# Nanobody variants against UPF0235 protein COO20_20815

The target was UPF0235 protein COO20_20815 from Thalassospira.

Target sequence: MIAKPACEMLPDGGAVRLYLRLTPKASRNAVGGCHQDADGQCRLKATVTTVPENGKANEALVKLLAKTAKWPKSAIEIVSGQTDRNKVLTIAGDAMQIMAQINIWTGEN

Starting nanobody, numbered sequentially along the chain: EVQLVESGGGVVQPGGSLRLSCAASGFTLSWYNTYWYRQAAGIERELIAAILPDGTTSYVDSVKGRFTISRDNSENTMYLQMNSLRAEDTGLYYCARRLTPSPSKGFPLELIWGQGTLVTVSS

Predicted complex (target, then binder):
């Protein structure tokens, strides 16, 4: 069996939990690909050009996801890993549609 | 007027089967994301299965392989076939429709609900 996907639906179907790995101070802003943890957990890869100072890279990440997926910024919340490259986010909305977009990013764009 | 009417609930022994129906009126069922939810005593209402306009289905892990969501577009009716029922499947089952049609990007998720049908799995 292959790695676990980067996202999972919350029980009420009104949000998705997203496992993500952020690389700050990169040459470009980008979303896509899978970073696989030792446990087989896929993390969606994202890069931002902003410095890795707490808060700035996180703000840039949220803007990148919102712009790329056309999600409202207010739907995106970092719920774990505020100071860590490995992050957990929630995306509020219709989980079926949100997961479809994330699966495109992790599979191939 | 938009309505969703569930039927088919009842009392069944563990290991038994039931088929729930959700008859839709006032809209075309296949234009919307539609869902089955259940609510057990002391637990918040939870999504258990979904079917999209294109027929794509999704299930939570606790029901995969036991429950099947389906839709008959000519009857404008959605179904939930429940097999291998367990005591923990007891609850009030609701069908629901997304407020906006797919592929809307509206946020947050807002639903139109049916009245519910009771499923009791007892030994």
């Amino acid at each position: 069996m292959i790695a676990k996907p980067a996202c999972e639906m919350l029980p009420d179907g009104g949000a998705v939990r997203l496992y993500l790995r952020l690389t700050p101070k990169a040459s470009r802003n980008a979303v896509g690909g899978c970073h696989q943890d030792a446990d087989g957990q896929c993390r969606l890869k994202a890069t931002v050009t902003t410095v890795p100072e707490n808060g700035k890279a996180n703000e840039a990440l949220v803007k990148l996801l919102a712009k790329t997926a056309k999600w409202p910024k207010s739907a995106i919340e970092i719920v774990s890993g505020q100071t860590d490259r490995n992050k957990v986010l929630t995306i509020a909305g219709d989980a079926m549609q949100i997961m479809a977009q994330i699966n495109i990013w992790t599979g191939e764009n | 007027e938009v309505q969703l009417v569930e039927s088919g609930g009842g009392v069944v022994q563990p290991g038994g089967s039931l088929r729930l129906s959700c008859a839709a009126s006032g809209f075309t069922l296949s234009w919307y994301n539609t869902y089955w939810y259940r609510q057990a005593a002391g637990i918040e209402r939870e999504l258990i299965a979904a079917i999209l306009p294109d027929g794509t289905t999704s299930y939570v892990d606790s029901v995969k392989g036991r429950f099947t969501i389906s839709r008959d577009n000519s009857e404008n009716t959605m179904y939930l076939q429940m097999n291998s029922l367990r005591a923990e499947d007891t609850g009030l089952y609701y069908c629901a429709r997304r407020l906006t049609p797919s592929p809307s990007k509206g946020f947050p998720l807002e639903l139109i609900w049916g009245q519910g049908t009771l499923v009791t799995v007892s030994s």

Every structure and binding effect described here was computed rather than measured.

Variant 1. A50L/S58M enlarged two binder CDR2 residues that rested against target M96. The binder bearing this pair was predicted to engage the target less tightly than the starting design. No reliable pose emerged to explain the loss, and the start was retained.

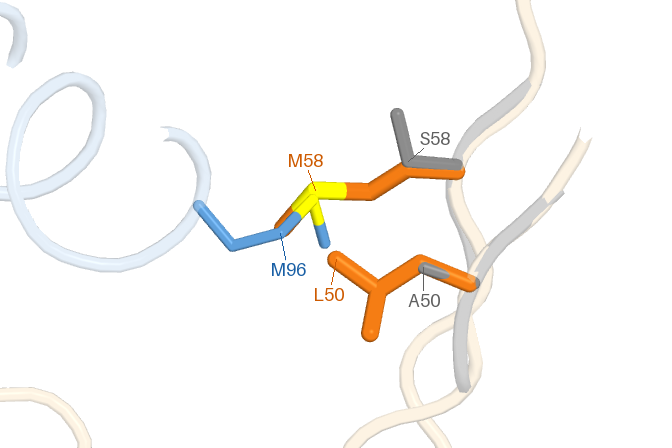
A50L/S58M overlaid on the starting pose near target M96, with old side chains gray, new ones orange and target residues blue. Here and below, any dashes link polar atoms that lie close in one sampled model; the discussion ignores those that don't recur across predictions.

Variant 2. S104N/F107L changed the binder's CDR3, where S104 grazed target Q97 and F107 lay against target W71, P72, A92, G93 and I98. After these edits, the binder was expected to bind more loosely than the start. Its placement was uncertain, so neither edit could be blamed individually, and the pair was set aside.

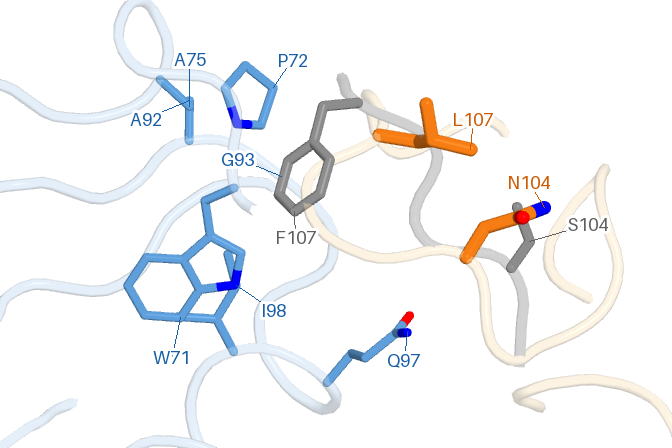
S104N/F107L with target W71, P72, A92, G93, Q97 and I98.

Variant 3. N33T/Y35F replaced two binder CDR1 residues that hydrogen-bonded to target D94. Computationally, this binder compared unfavorably with the start and was dropped. No dependable complex was obtained, but threonine is shorter than asparagine and phenylalanine lacks a hydroxyl, so either edit may have deprived the aspartate of a partner.

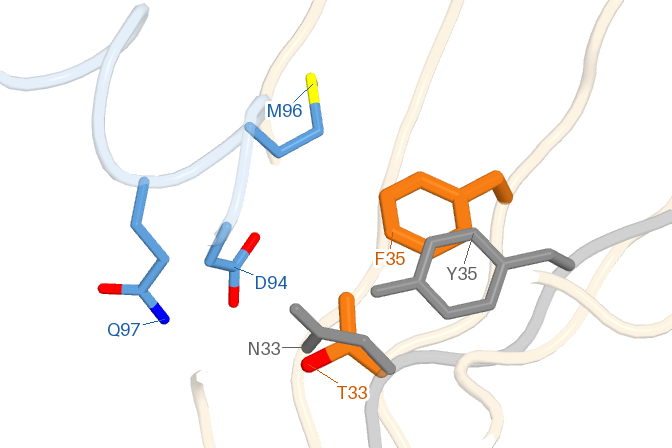
N33T/Y35F with target D94, M96 and Q97.

Variant 4. F107V/L109Y altered binder F107, on the target patch around W71 and P72, and binder L109, which touched target D94. The pair amounted to a predicted downgrade to binding, and the start stayed. The new contacts were unresolved; a short branched valine, a bulky tyrosine or both might have disturbed the fit of CDR3.

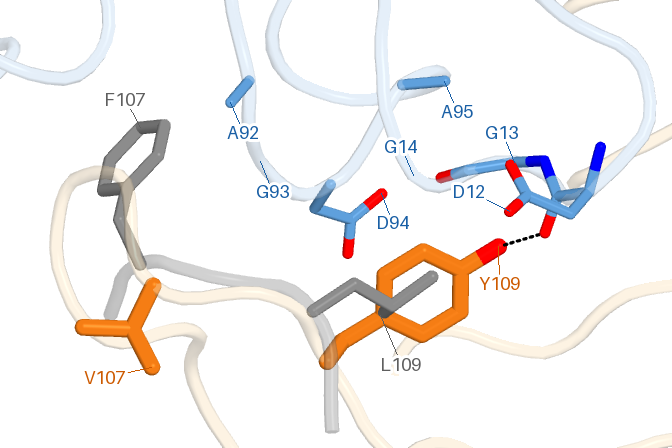
F107V/L109Y with target D12, G13, G14, A92, G93 and D94.

Variant 5. A50L/K105P changed binder A50, next to target M96, and binder K105 in CDR3, which only brushed target A69 and K70. The variant gained a great deal of predicted affinity and became the best design so far. Binder L50 still met target M96, while P105 lay against target Q97 and formed a main-chain hydrogen bond with the backbone of target D94. Elsewhere, binder E46 reached target P11, binder V60 reached target M96, and binder S104 hydrogen-bonded to the backbone of target K70. Proline may have stiffened CDR3 in a suitable shape, although this variant did not separate the two edits.

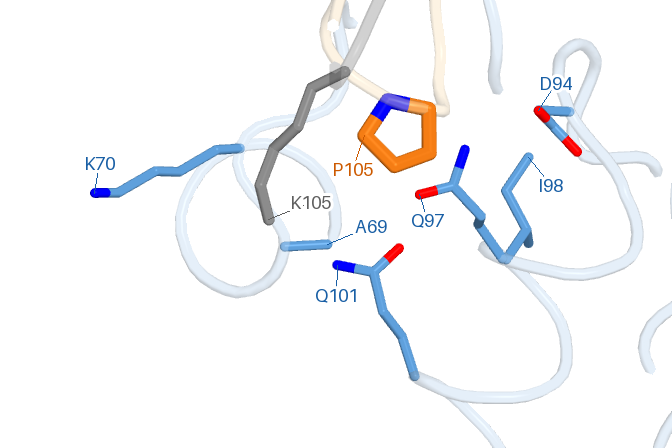
K105P with target A69, K70, D94, Q97, I98 and Q101.

Variant 6. L52S put a small polar residue in the binder's CDR2, where leucine had leaned on target Q97. The binder bearing L52S was predicted to engage the target far less tightly than the best design so far, so L52 stayed. The variant could not be placed reliably; serine probably offered too little nonpolar surface to cover the glutamine.

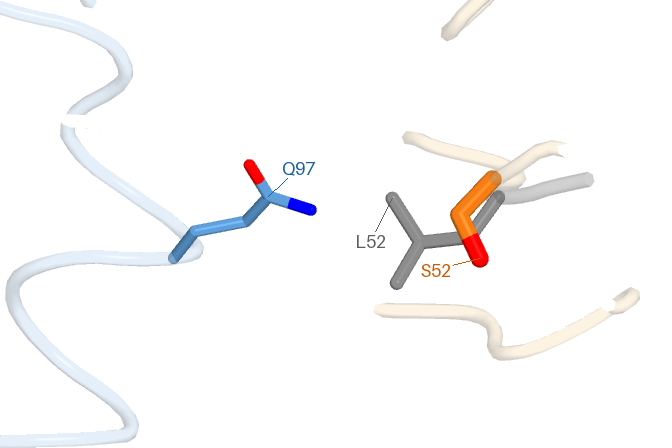
L52S with target Q97.

Variant 7. Y35F removed only the hydroxyl of binder Y35, which both touched and hydrogen-bonded to target D94. After Y35F, the binder was expected to bind far more loosely, and tyrosine was retained. The pose was uncertain, but because the ring remained, the result pointed to the bond between hydroxyl and aspartate as an anchor.

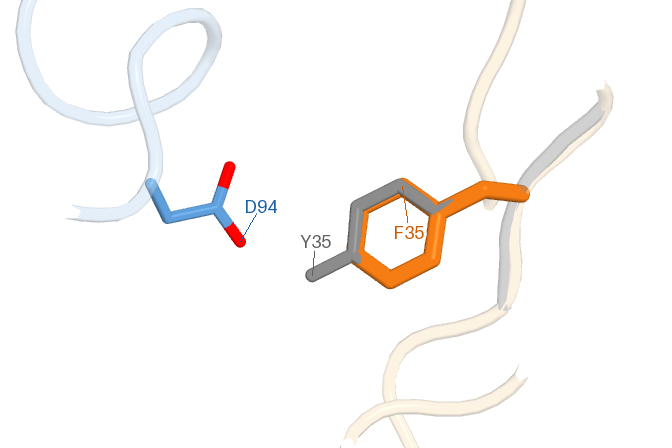
Y35F overlaid on the earlier pose beside target D94.

Variant 8. S104N changed the binder serine that hydrogen-bonded to the backbone of target K70. Computationally, the binder carrying S104N compared favorably with the best design so far and replaced it. Binder N104 made the same bond, so the contacts did not explain the gain. The longer amide may have reached the backbone with better geometry.

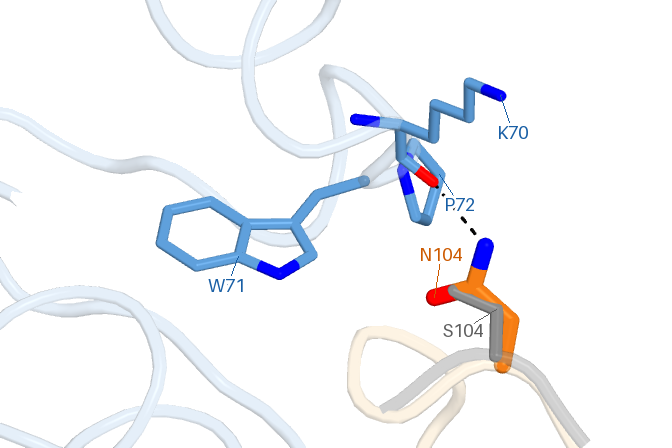
S104N with target K70, W71 and P72.

Variant 9. F107L removed the aromatic ring of binder F107, which by now rested only on target P72. The edit was predicted to be about neutral for binding and was not adopted. Binder L107 just skimmed target P72, G93 and D94, suggesting that the ring contributed little in this arrangement of CDR3.

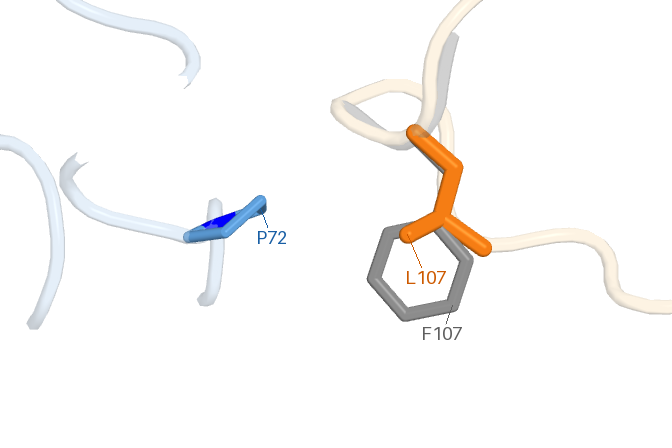
F107L with target P72.

Variant 10. L52Y/L109N replaced two binder leucines, L52 against target Q97 and L109 against target G13, G14 and D94. The variant lost much of its predicted affinity and was discarded. It gave no trustworthy pose. Tyrosine may have been too large for the first site, or asparagine too polar for the second.

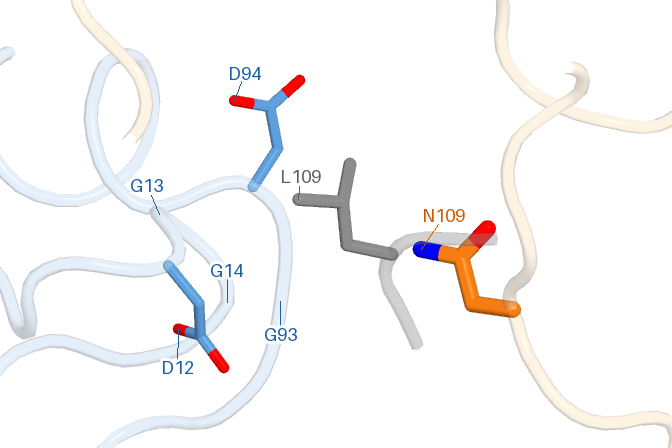
L109N overlaid on the earlier pose with target D12, G13, G14, G93 and D94.

Variant 11. L109Y alone enlarged the binder residue lying on target G13, G14 and D94. The binder bearing it was predicted to engage the target far less tightly than the best design so far, so L109 stayed. Its contacts could not be established. Glycines let a partner approach the backbone closely, and a space that suited leucine plausibly had no room for a rigid phenol ring.

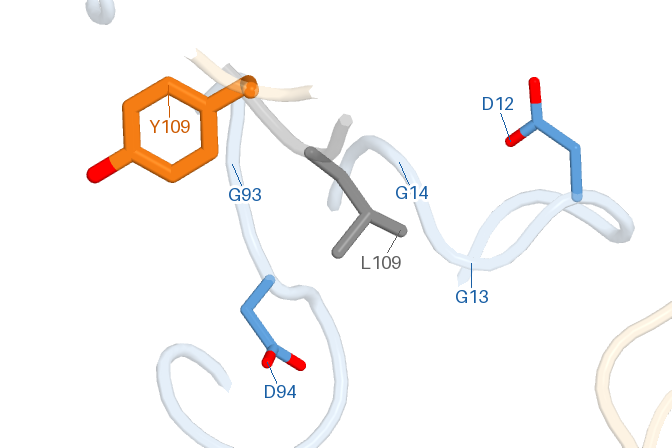
L109Y overlaid on the earlier pose with target D12, G13, G14, G93 and D94.

Variant 12. L50A/F107L trimmed binder L50, on target M96, and binder F107, on target P72. After both edits, the binder was expected to bind much as before, and the best design so far was unchanged. Binder A50 only grazed target M96, and L107 made slight contact with target P72, G93 and D94. Read alongside variant 9, this suggested that leucine at position 50 added little here.

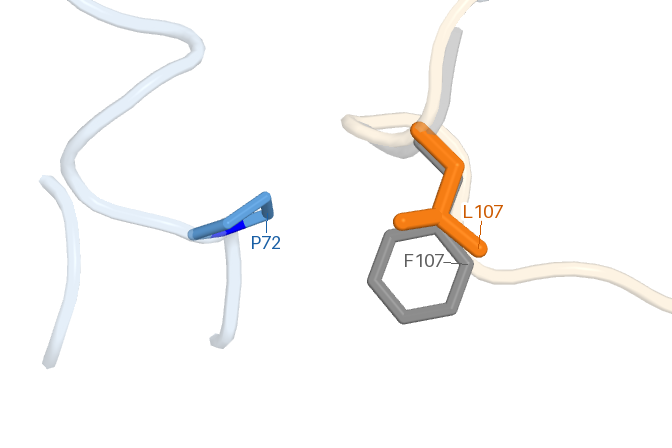
F107L, from the L50A/F107L pair, with target P72.

Variant 13. L50A/P105A paired the same trim beside target M96 with removal of binder P105, which touched target Q97 and bonded to the backbone of target D94. Computationally, this binder compared very unfavorably with the best design so far and was dropped. The alanines still met target M96 and Q97, but the backbone hydrogen bond was gone. Since variant 12 had tolerated L50A, P105A was the likelier cause, perhaps because proline's ring had held its carbonyl in place to accept that bond.

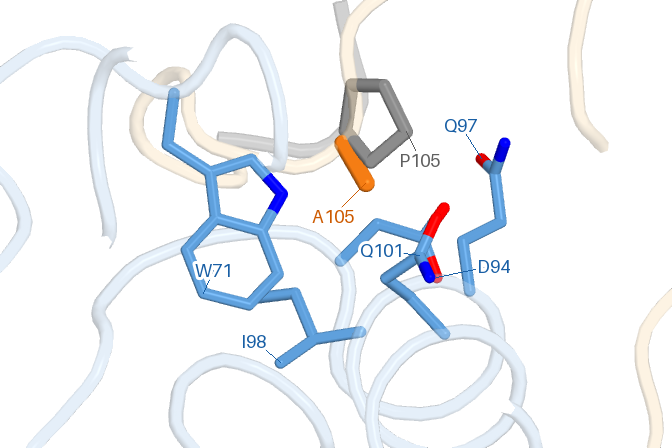
P105A with target W71, D94, Q97, I98 and Q101.

Variant 14. Y35N/G106N changed binder Y35, hydrogen-bonded to target D94, and binder G106 in CDR3, which lightly touched target W71, P72, A75, A92, G93 and I98. The pair was a large predicted downgrade to binding and was not kept. No reliable pose resulted. Asparagine may have been too short at position 35, too bulky at 106, or both.

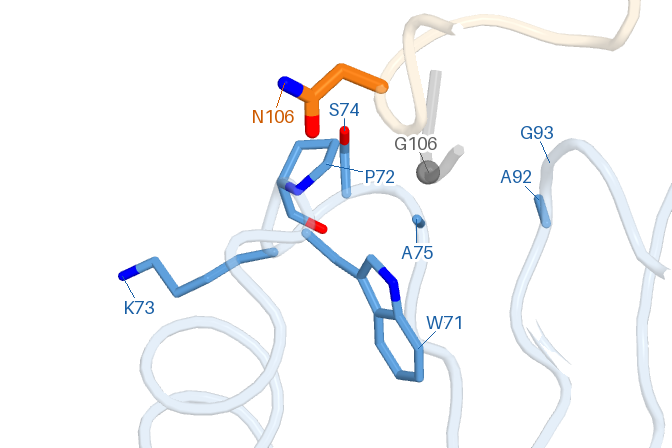
G106N overlaid on the earlier pose with target W71, P72, A75, A92 and G93.

Variant 15. S58M/F107L changed binder S58, against target M96, and binder F107, against target P72. The variant gained predicted affinity, and both edits entered the best design so far. Binder M58 spanned target M96 and Q97, while L107 only brushed target P72, G93 and D94. F107L alone had been neutral, so the gain probably came from the flexible methionine covering more of the target helix. Both edits had belonged to losing pairs on the starting design, suggesting that their surroundings mattered.

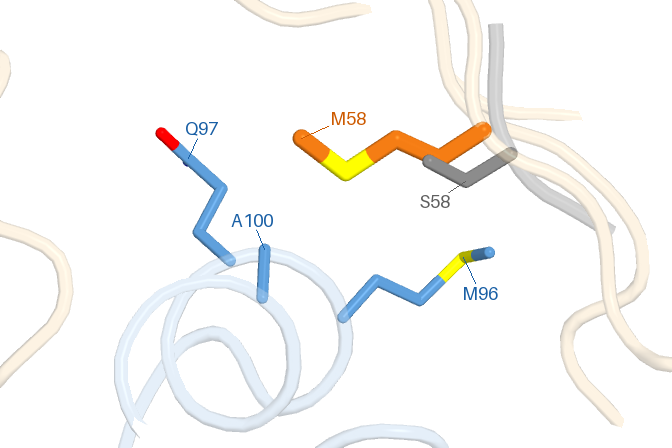
S58M with target M96, Q97 and A100.

Variant 16. Y59V/P105N replaced binder Y59, a CDR2 residue in marginal contact with target M96, and binder P105, which met target D94 and Q97. The binder bearing them was predicted to engage the target far less tightly than the best design so far and was discarded. Its pose was unresolved. Loss of proline's constraint would fit variant 13, though Y59V could also have contributed.

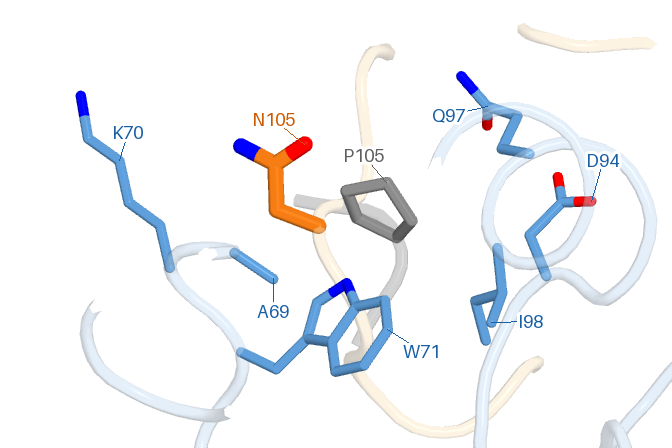
P105N with target A69, K70, W71, D94, Q97 and I98.

Variant 17. N33Q/Y35R exchanged the binder's CDR1 hydrogen-bond partners of target D94. After these edits, the binder was expected to bind more loosely, and neither was kept. Binder Q33 preserved the hydrogen bond and R35 formed a salt bridge with the aspartate, but binder L109 lost contact with target G14 and D94. The new charge pair apparently did not make up for the disturbed packing nearby.

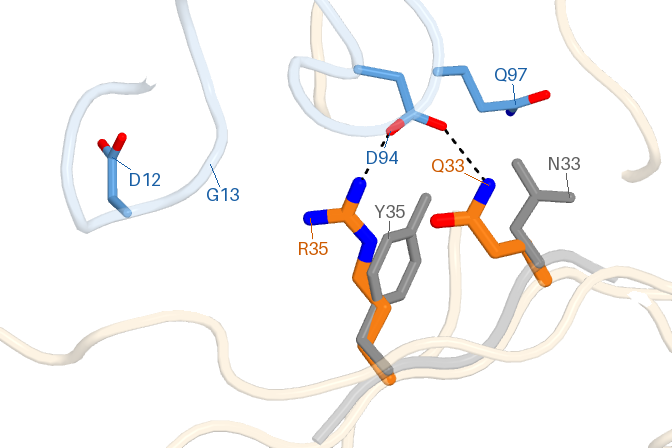
N33Q/Y35R with target D12, G13, D94 and Q97.

Variant 18. P105L/G106N changed binder P105, at target D94 and Q97, and binder G106, which skimmed target W71, P72, A75, A92 and G93. Computationally, this binder compared very unfavorably with the best design so far and was dropped. Binder L105 kept proline's contacts, while N106 pressed on target W71, P72 and A75 and hydrogen-bonded to the backbone of target A92. However, binder R98 lost its salt bridge to target D94, and binder N104 lost its bond to target K70. The larger residues probably shifted CDR3, gaining local contacts at the expense of more valuable ones.

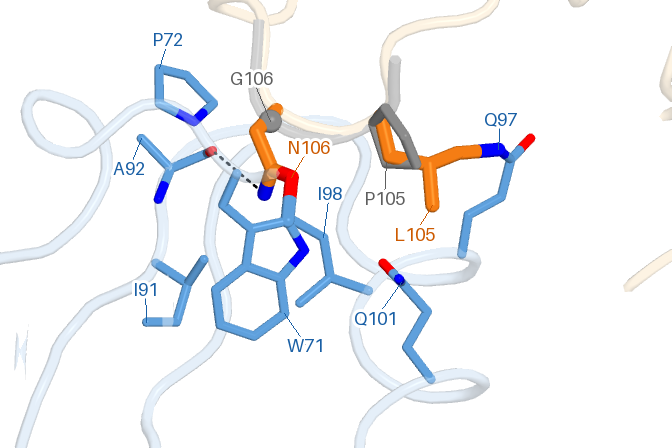
P105L/G106N with target W71, P72, A92, Q97 and I98.

The best design overall was variant 15, carrying A50L/S58M/S104N/K105P/F107L relative to the start. It was predicted to bind far better than the start, with moderate confidence in the modelled interface.

Final sequence: EVQLVESGGGVVQPGGSLRLSCAASGFTLSWYNTYWYRQAAGIERELIALILPDGTTMYVDSVKGRFTISRDNSENTMYLQMNSLRAEDTGLYYCARRLTPSPNPGLPLELIWGQGTLVTVSS

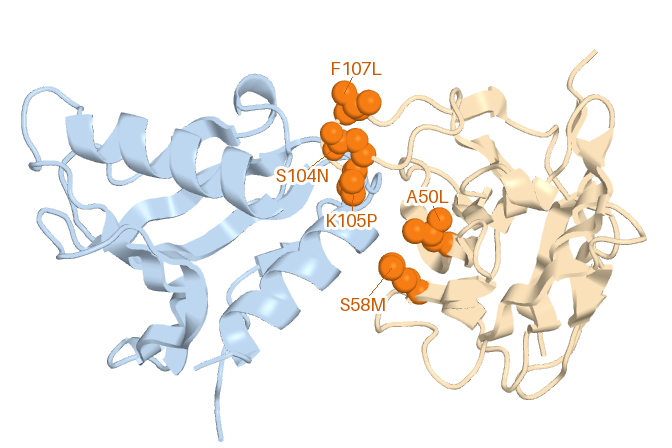
The final complex, with the target pale blue, the binder pale orange and side chains that differ from the start as orange spheres.

The predictions favored a binder that surrounded target D94, with hydrogen bonds from N33 and Y35, a salt bridge from R98 and a backbone bond from P105. On the target helix at M96 and Q97, they favored nonpolar binder side chains, especially L52 and M58, with L50 mattering less. At the edges, the amide of binder N104 suited the backbone of target K70, and binder L109 fitted against target G13 and G14. Binder framework residues Y37, E46 and L47 met the target stretch from M9 to G13 but were never varied.

Once CDR3 carried P105 and N104, binder position 107 accepted either phenylalanine or leucine. The predictions argued against removing the binder's Y35 hydroxyl, shrinking L52 to serine or enlarging L109 to tyrosine. Replacing P105 or G106 was also disfavored, though tested only in pairs, and new contacts did not pay when existing ones around target D94 were lost.